Fitting a minibinder to an Ead/Ea22-like protein

This site on an Ead/Ea22-like family protein from Enterobacteriaceae posed a mixed chemical problem. A binder had to cover leucine-rich helices, accommodate the charged side chains among them, and fit against a loop offering both aromatic rings and polar backbone.

Target sequence: MSNINKQALNQEKIEWLNKLADMEYCKSNPGHWLMSLKDTNMLAKLALRSVALLDELEAAEKKAVEMPTFDGYVPHVARELQAAFRIACDNAGINVTAAGKGE

Starting minibinder, 80 residues: MSLKLKKEMKRVKKLLESILERYAKAEGLKSIDEFMEAVKNGKLDNAFSNYIFPGMSKEKAKEILKAMILQAYKFIKAAQ

Structure prediction before any mutation:
Amino acid sequence: MSNINKQALNQEKIEWLNKLADMEYCKSNPGHWLMSLKDTNMLAKLALRSVALLDELEAAEKKAVEMPTFDGYVPHVARELQAAFRIACDNAGINVTAAGKGE
Amino acid sequence: MSLKLKKEMKRVKKLLESILERYAKAEGLKSIDEFMEAVKNGKLDNAFSNYIFPGMSKEKAKEILKAMILQAYKFIKAAQ
């Protein structure tokens, strides 16, 4: 699927969408094609939000940390700490790679 | 990805789907995919030409409307 994850909006278009996200600007538009004024405003707001969310997704996908070994602990404690570390990373949206192994 | 990010993406996806599905149906189309094809192939261009933004040419307005719809479509596909 080409371009599914790429943004459709450049900076110029984002500036125009910020104007459409302002309802007073939308009210000044006399000719709405098939969309209501409210829907045009909402679509602009959501499209702008989608840009930020895709940027966050891309950043999260690039994050990775290596699983710590916890060498200062006996093996069963080290394993428990690694499990807690994985849970914390999952909650933070951080990918965890195995120590000394590939992903 | 964080649970917060996953939840927000799902929320925005559902809202965008609701809007695009409604206008696809209004155009007699059966899906958002068909709506997007109509946008891309110029089938809706006359409707876009009636939409006037202060300070913007008609050609720019058409460009902005199409880009907004394309961004929504790409997000919907990326979110699911």
């Amino acid at each position: 699927m080409s371009n599914i994850n790429k943004q459709a909006l450049n900076q110029e278009k984002i500036e125009w969408l910020n104007k459409l996200a302002d309802m007073e600007y939308c009210k000044s538009n006399p000719g709405h094609w098939l969309m209501s004024l409210k829907d045009t405003n909402m679509l602009a707001k959501l499209a702008l939000r989608s840009v930020a969310l895709l940027d966050e997704l891309e950043a999260a996908e690039k994050k990775a940390v290596e699983m710590p070994t916890f060498d200062g602990y006996v093996p069963h404690v080290a394993r428990e700490l690694q499990a807690a570390f994985r849970i914390a990373c999952d909650n933070a949206g951080i990918n965890v790679t195995a120590a000394g192994k590939g992903e | 990805m964080s649970l917060k990010l996953k939840k927000e993406m799902k929320r925005v996806k559902k809202l965008l789907e609701s809007i695009l599905e409604r206008y696809a149906k209004a155009e007699g189309l059966k899906s958002i995919d068909e709506f997007m094809e109509a946008v891309k192939n110029g089938k809706l261009d006359n409707a876009f030409s009636n939409y006037i933004f202060p300070g913007m040419s008609k050609e720019k307005a058409k460009e902005i409307l199409k880009a907004m719809i394309l961004q929504a479509y790409k997000f919907i596909k990326a979110a699911q």

At the start, the binder's first helix lay along the target from Asp39 to Leu57. Its third helix and the following loop met the region from target Tyr25 to Trp33, while its fourth helix bridged the target surfaces around Lys13 and Ser50. All structures and binding changes here were computed, not measured. Each design was made from the best so far, the incumbent, and its substitutions were carried forward only if it improved on that incumbent.

1. Glu63 to Asp, placed in the starting binder, left predicted binding where it was. The fourth-helix glutamate had formed a salt bridge with target Lys13, which the shorter aspartate scarcely reached. That ion pair apparently contributed little.

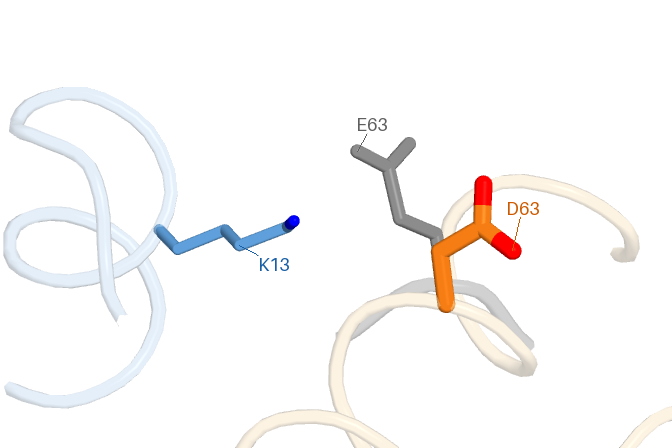
Glu63 to Asp beside target Lys13, with the old side chain gray, the new one orange and the target blue. These views use one predicted model apiece and draw its polar contacts as dashes; only those that persist from model to model count as bonds in the text.

2. Tyr51 to His probably left the binder holding just as tightly, by the prediction. This loop residue gave up target His32 and Thr40, kept Trp33, and hydrogen-bonded to the backbone of Leu34. The smaller ring seemed to trade one set of contacts for an equivalent one.

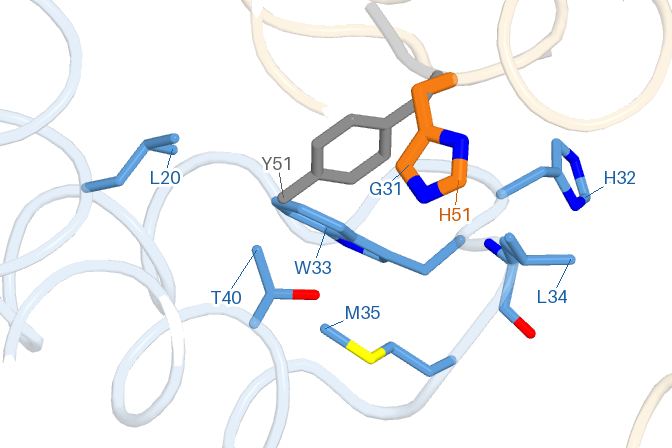
Tyr51 to His among target His32, Trp33, Leu34 and Thr40.

3. With Phe48 to Met in place, modelled binding was about the same as the incumbent's. Both side chains rested against target Trp33 from the third helix, suggesting that a flexible hydrophobic chain could stand in for the ring.

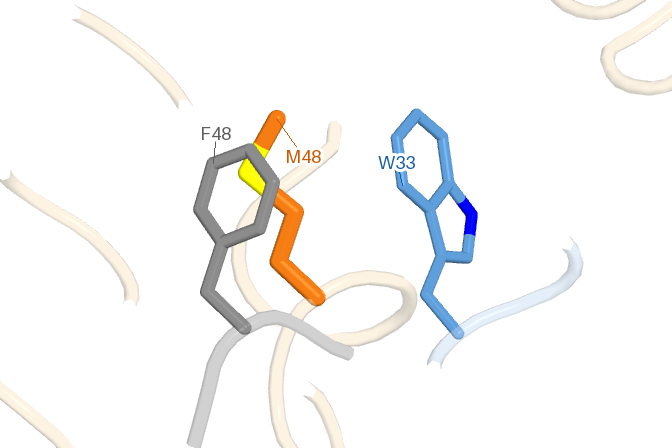
Phe48 to Met beside target Trp33.

4. The Tyr23 to Trp variant was predicted to bind as tightly as the incumbent. This first-helix position lost target Leu34 and a hydrogen bond to Asp39, but kept Met35 and reached Leu43. The new nonpolar contact may have offset the losses.

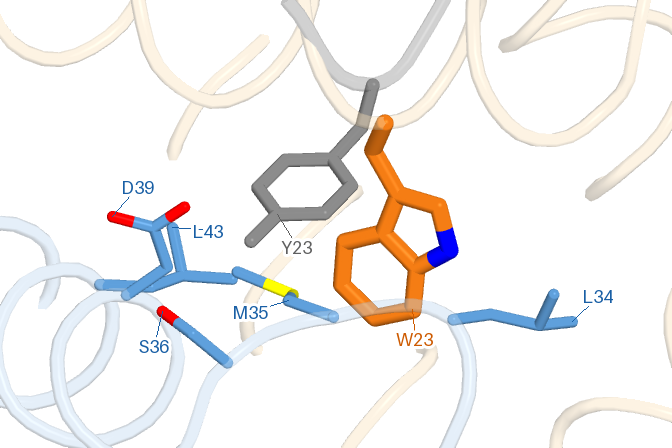
Tyr23 to Trp with target Leu34, Met35, Asp39 and Leu43.

5. There was reason to expect that Leu70 to Val made binding neither stronger nor weaker. The shorter side chain on the fourth helix drew back from target Ala8, a contact that seemed peripheral, while binder Phe53 and Leu65 picked up target Thr40 and Met35, respectively.

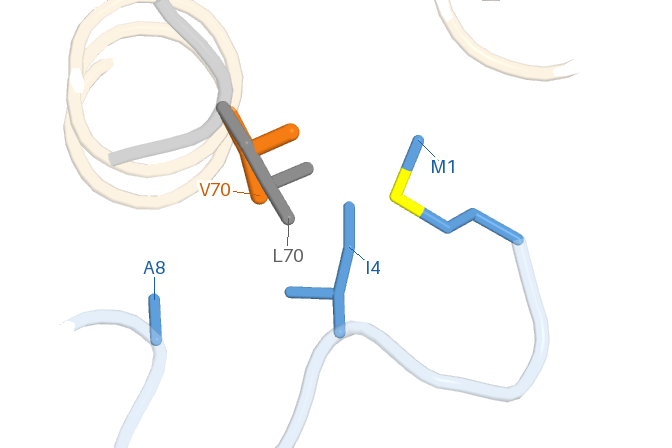
Leu70 to Val near target Met1, Ile4 and Ala8.

6. Once Phe35 to Val was introduced, computed binding became neither tighter nor weaker. Neither side chain engaged the target consistently from the second helix, which plausibly explained the indifference.

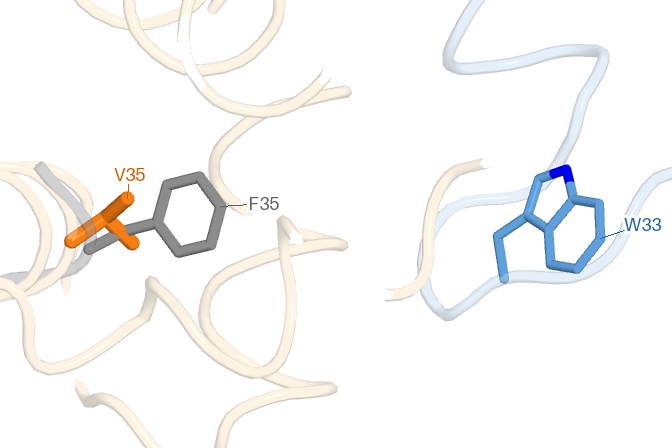
Phe35 to Val, shown with target Trp33.

7. Leu15 to Tyr and Leu65 to Met, placed together in the incumbent, left predicted binding essentially unchanged. On the first helix, tyrosine covered target Leu46 as leucine had. On the fourth, position 65 exchanged target Trp33 for Thr40. Their separate effects were unresolved.

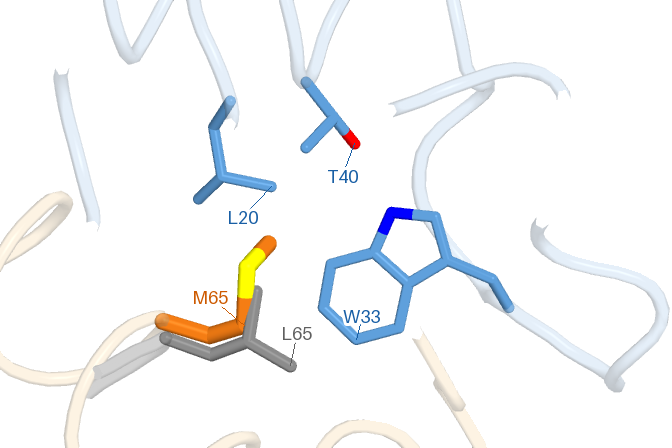
Leu65 to Met among target Leu20, Trp33 and Thr40.

8. Pro54 to Asp with Glu63 to Trp probably left modelled binding just as tight. In the binder's loop, Asp54 lost proline's packing against target Tyr25 and Ser28 but made backbone hydrogen bonds to both, where proline had bonded only to Tyr25. Trp63 lay against target Glu12 and Lys13, and the salt bridge again seemed dispensable.

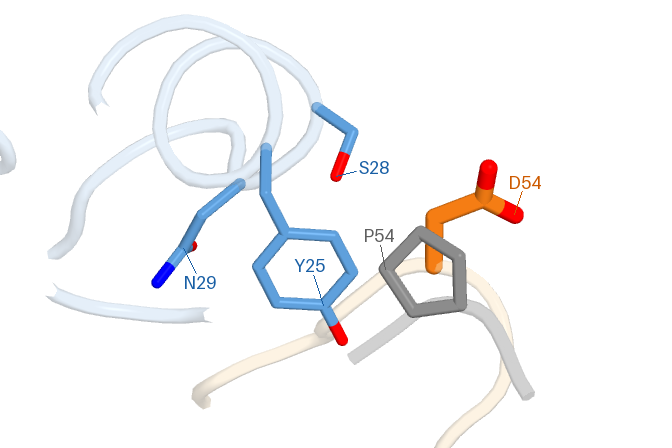
Pro54 to Asp beside target Tyr25, Ser28 and Asn29.

9. With Ile19 to Val in place, predicted binding roughly matched the incumbent's. Valine kept the first helix's contact with target Met42 and also touched Leu43, so the smaller branched side chain appeared sufficient.

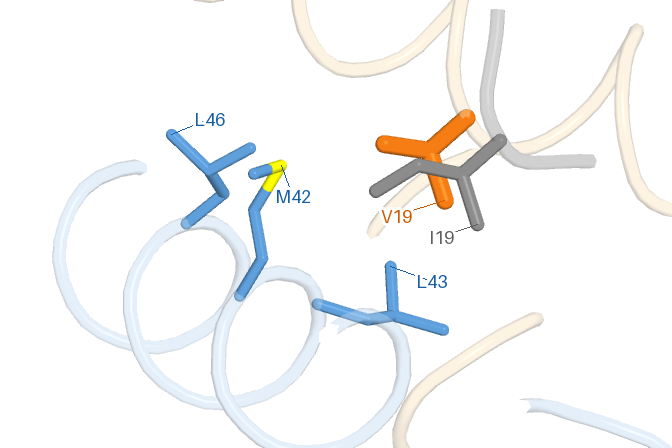
Ile19 to Val with target Met42, Leu43 and Leu46.

10. The variant carrying Glu27 to Val and Tyr51 to Phe was predicted to bind more tightly, and became the incumbent. On the first helix, glutamate had only grazed target Leu34, whereas valine settled against it. Phe51 kept target His32 and exchanged Trp33 and Thr40 for Met35. Binder Phe48 also reached target Leu34, and binder Ala47 gained a backbone hydrogen bond to target His32. A less polar face plausibly suited this greasy loop, though neither substitution could be credited alone.

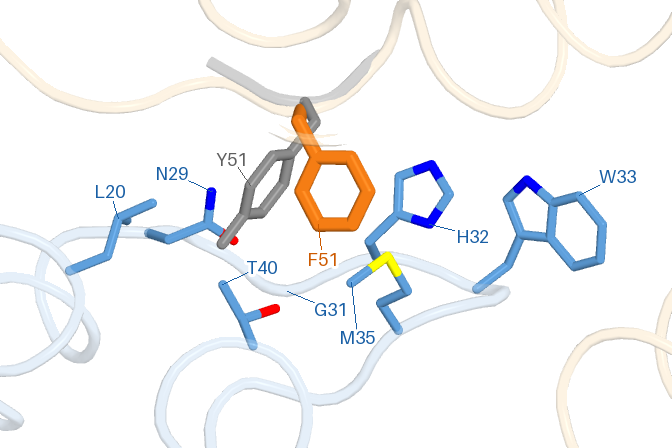
Tyr51 to Phe among target His32, Trp33, Met35 and Thr40.

11. Ala67 to Asp was expected to make binding weaker. The fourth-helix alanine had sat against target Lys13, and aspartate kept that contact and added a salt bridge. Stripping water from a carboxylate in such close quarters may have cost more than the ion pair returned.

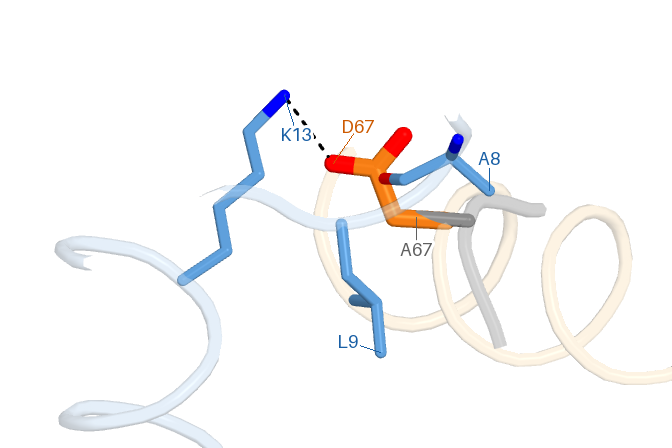
Ala67 to Asp near target Ala8, Leu9 and Lys13.

12. Once Pro54 to Trp was introduced, the binder was predicted to be neither tighter nor weaker. The backbone hydrogen bond to target Tyr25 survived, while the packing against Tyr25 and Ser28 disappeared. The large indole found no steady contact of its own.

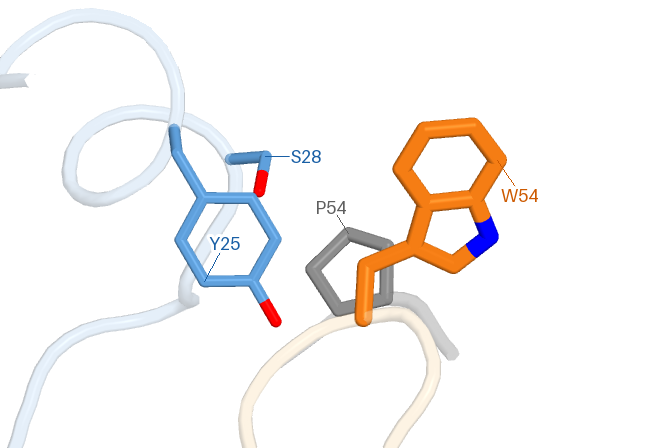
Pro54 to Trp beside target Tyr25 and Ser28.

13. Glu8 to Met and Phe75 to Gln, placed in the incumbent, shifted predicted binding sharply for the worse. On the first helix, Met8 kept target Leu53 but lost the salt bridge to Arg49. On the fourth, Gln75 hydrogen-bonded to the backbone of target Leu46 but gave up Leu53 and Leu54. Binder Met1 and Met9 also let go of target Leu57. Uncovering these leucines was a likely cost, inseparable here from that of the lost ion pair.

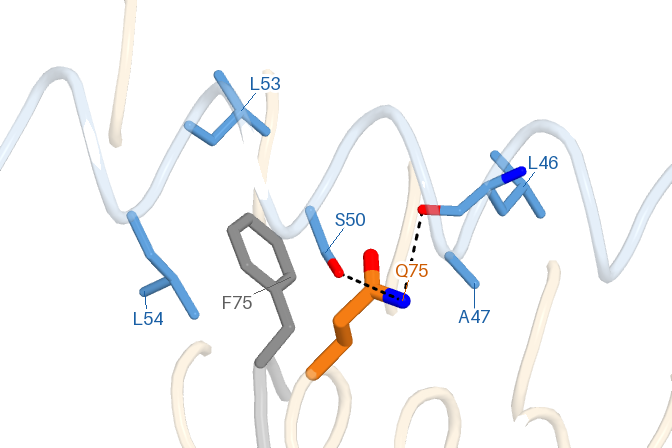
Phe75 to Gln with target Leu46, Ser50, Leu53 and Leu54.

14. Pro54 to Asp with Met68 to Leu probably loosened binding, according to the prediction. Asp54 retained the backbone bond to target Tyr25. On the fourth helix, Leu68 kept target Leu17, Leu43 and Ala44 but missed Leu20. Since Asp54 had been tolerated in design 8, suspicion fell on the shorter, branched leucine, although no design isolated it.

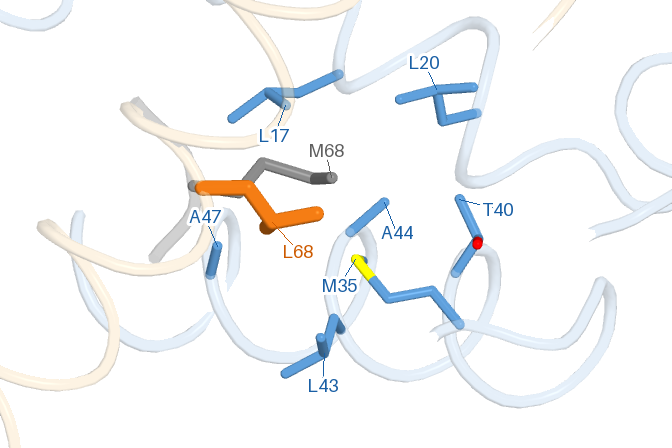
Met68 to Leu among target Leu17, Leu20, Leu43 and Ala44.

15. With Ala47 to Val in place, computed binding was stronger, and this design became the incumbent. The third-helix alanine had touched target Trp33 and made a backbone hydrogen bond to His32; valine engaged Leu34 instead. Binder Tyr23 moved from target Leu34 to Trp33 and Leu43, and binder Ile19 also reached that Leu43. The gain may have come from this wider hydrophobic repacking.

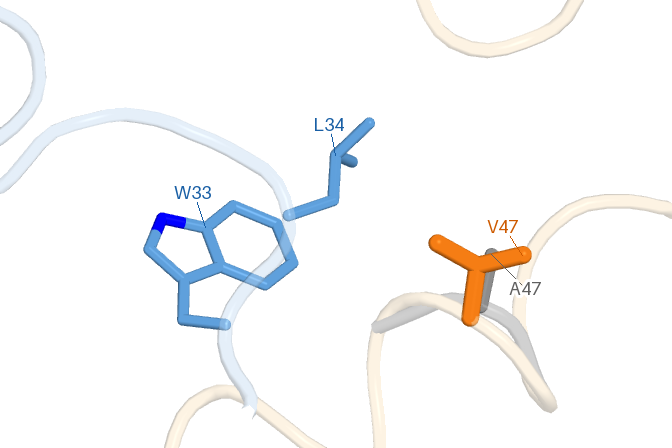
Ala47 to Val beside target Trp33 and Leu34.

16. The Lys43 to Glu variant was predicted to bind less tightly than the incumbent. Neither third-helix residue made lasting contact with the target, so direct contacts did not explain the result. Binder Ile19 lost target Met42 and Leu43, hinting at an indirect effect of the charge reversal.

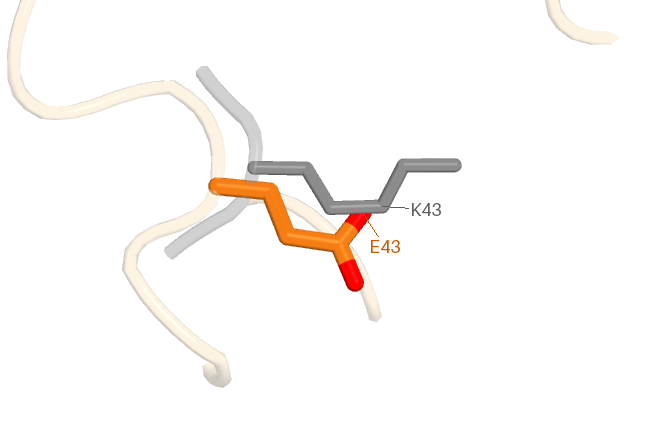
Lys43 to Glu, with no target residue near enough to draw.

17. There was reason to expect weaker binding from Ile52 to Pro. This loop position kept its backbone hydrogen bond to target Asn29 but lost Pro30, and binder Tyr23 and Phe48 both left target Trp33. Proline's constrained backbone may have disturbed the fit between the two loops.

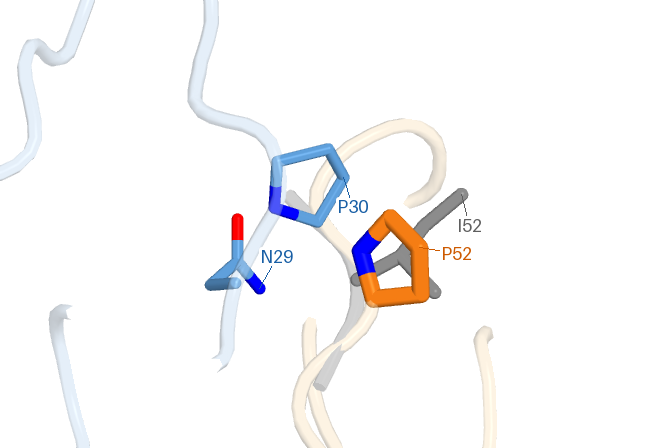
Ile52 to Pro beside target Asn29 and Pro30.

18. Once Phe51 to Asp was introduced, the binder became weaker in the prediction. In this incumbent the ring had nestled among target Leu20, Trp33 and Thr40, whereas aspartate held no lasting contact. A small charged group presumably could not fill a largely nonpolar niche that had accepted tyrosine, histidine and phenylalanine.

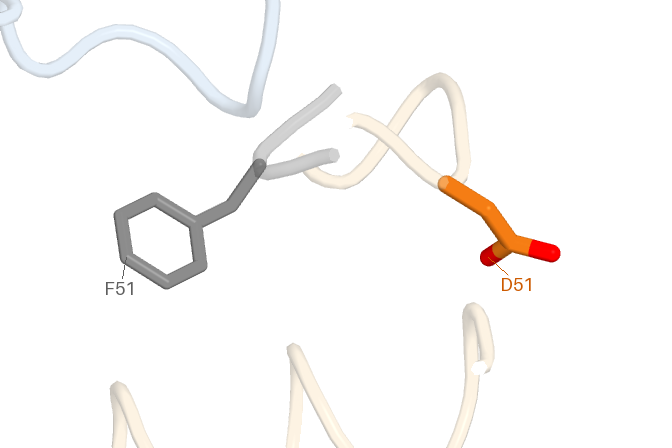
Phe51 to Asp, with the old binder laid onto the new pose and no target residue near enough to draw.

19. Pro54 to Lys, placed in the incumbent, shifted predicted binding favorably and was kept. Lysine made backbone hydrogen bonds to target Tyr25 and Ser28, binder Asn50 gained a bond to the backbone of target His32, and binder Lys60 reached target Trp16. Replacing proline freed a backbone amide, but that seemed insufficient: tryptophan had brought no gain, nor had design 8, where aspartate bonded to the same partners. Lysine's charge or flexibility may have mattered, though the contacts did not show how.

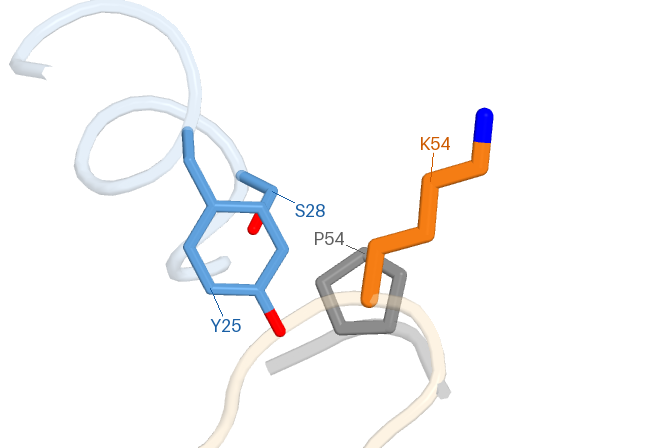
Pro54 to Lys beside target Tyr25 and Ser28.

Design 19 was the best overall, combining Glu27 to Val, Ala47 to Val, Tyr51 to Phe and Pro54 to Lys. It was predicted to bind far better than the starting binder, and its interface was modelled with confidence.

Final sequence: MSLKLKKEMKRVKKLLESILERYAKAVGLKSIDEFMEAVKNGKLDNVFSNFIFKGMSKEKAKEILKAMILQAYKFIKAAQ

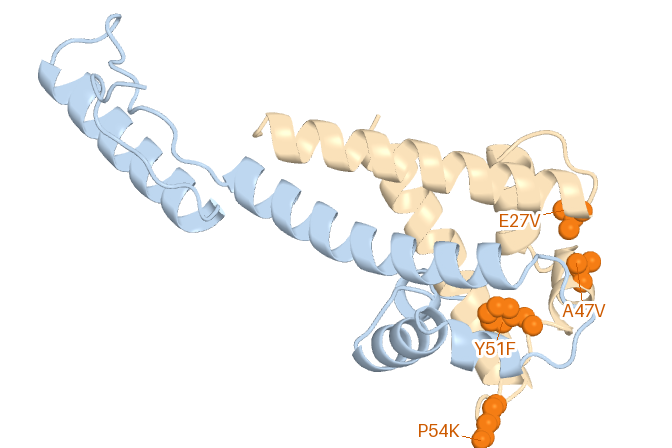
The final complex, with the target pale blue, the binder pale orange and the side chains that differ from the start as orange spheres.

Taken together, the predictions favored hydrophobic cover for the target's loop: valines at binder positions 27 and 47 against target Leu34, and an aromatic ring at 51 against target Trp33. In the binder's own loop they favored isoleucine at 52 and lysine at 54, with backbone hydrogen bonds to target Tyr25, Ser28 and Asn29. Along the helices, judging from paired substitutions, they favored keeping binder Met68 against target Leu17 and Leu43, binder Phe75 over target Leu53 and Leu54, and binder Glu8 opposite target Arg49. Binder positions 19, 23, 48, 63 and 70 tolerated similar side chains. The changes to avoid were acidic residues at binder positions 43, 51 and 67, proline at 52, and probably any trade of broad hydrophobic contact for a lone hydrogen bond at 75.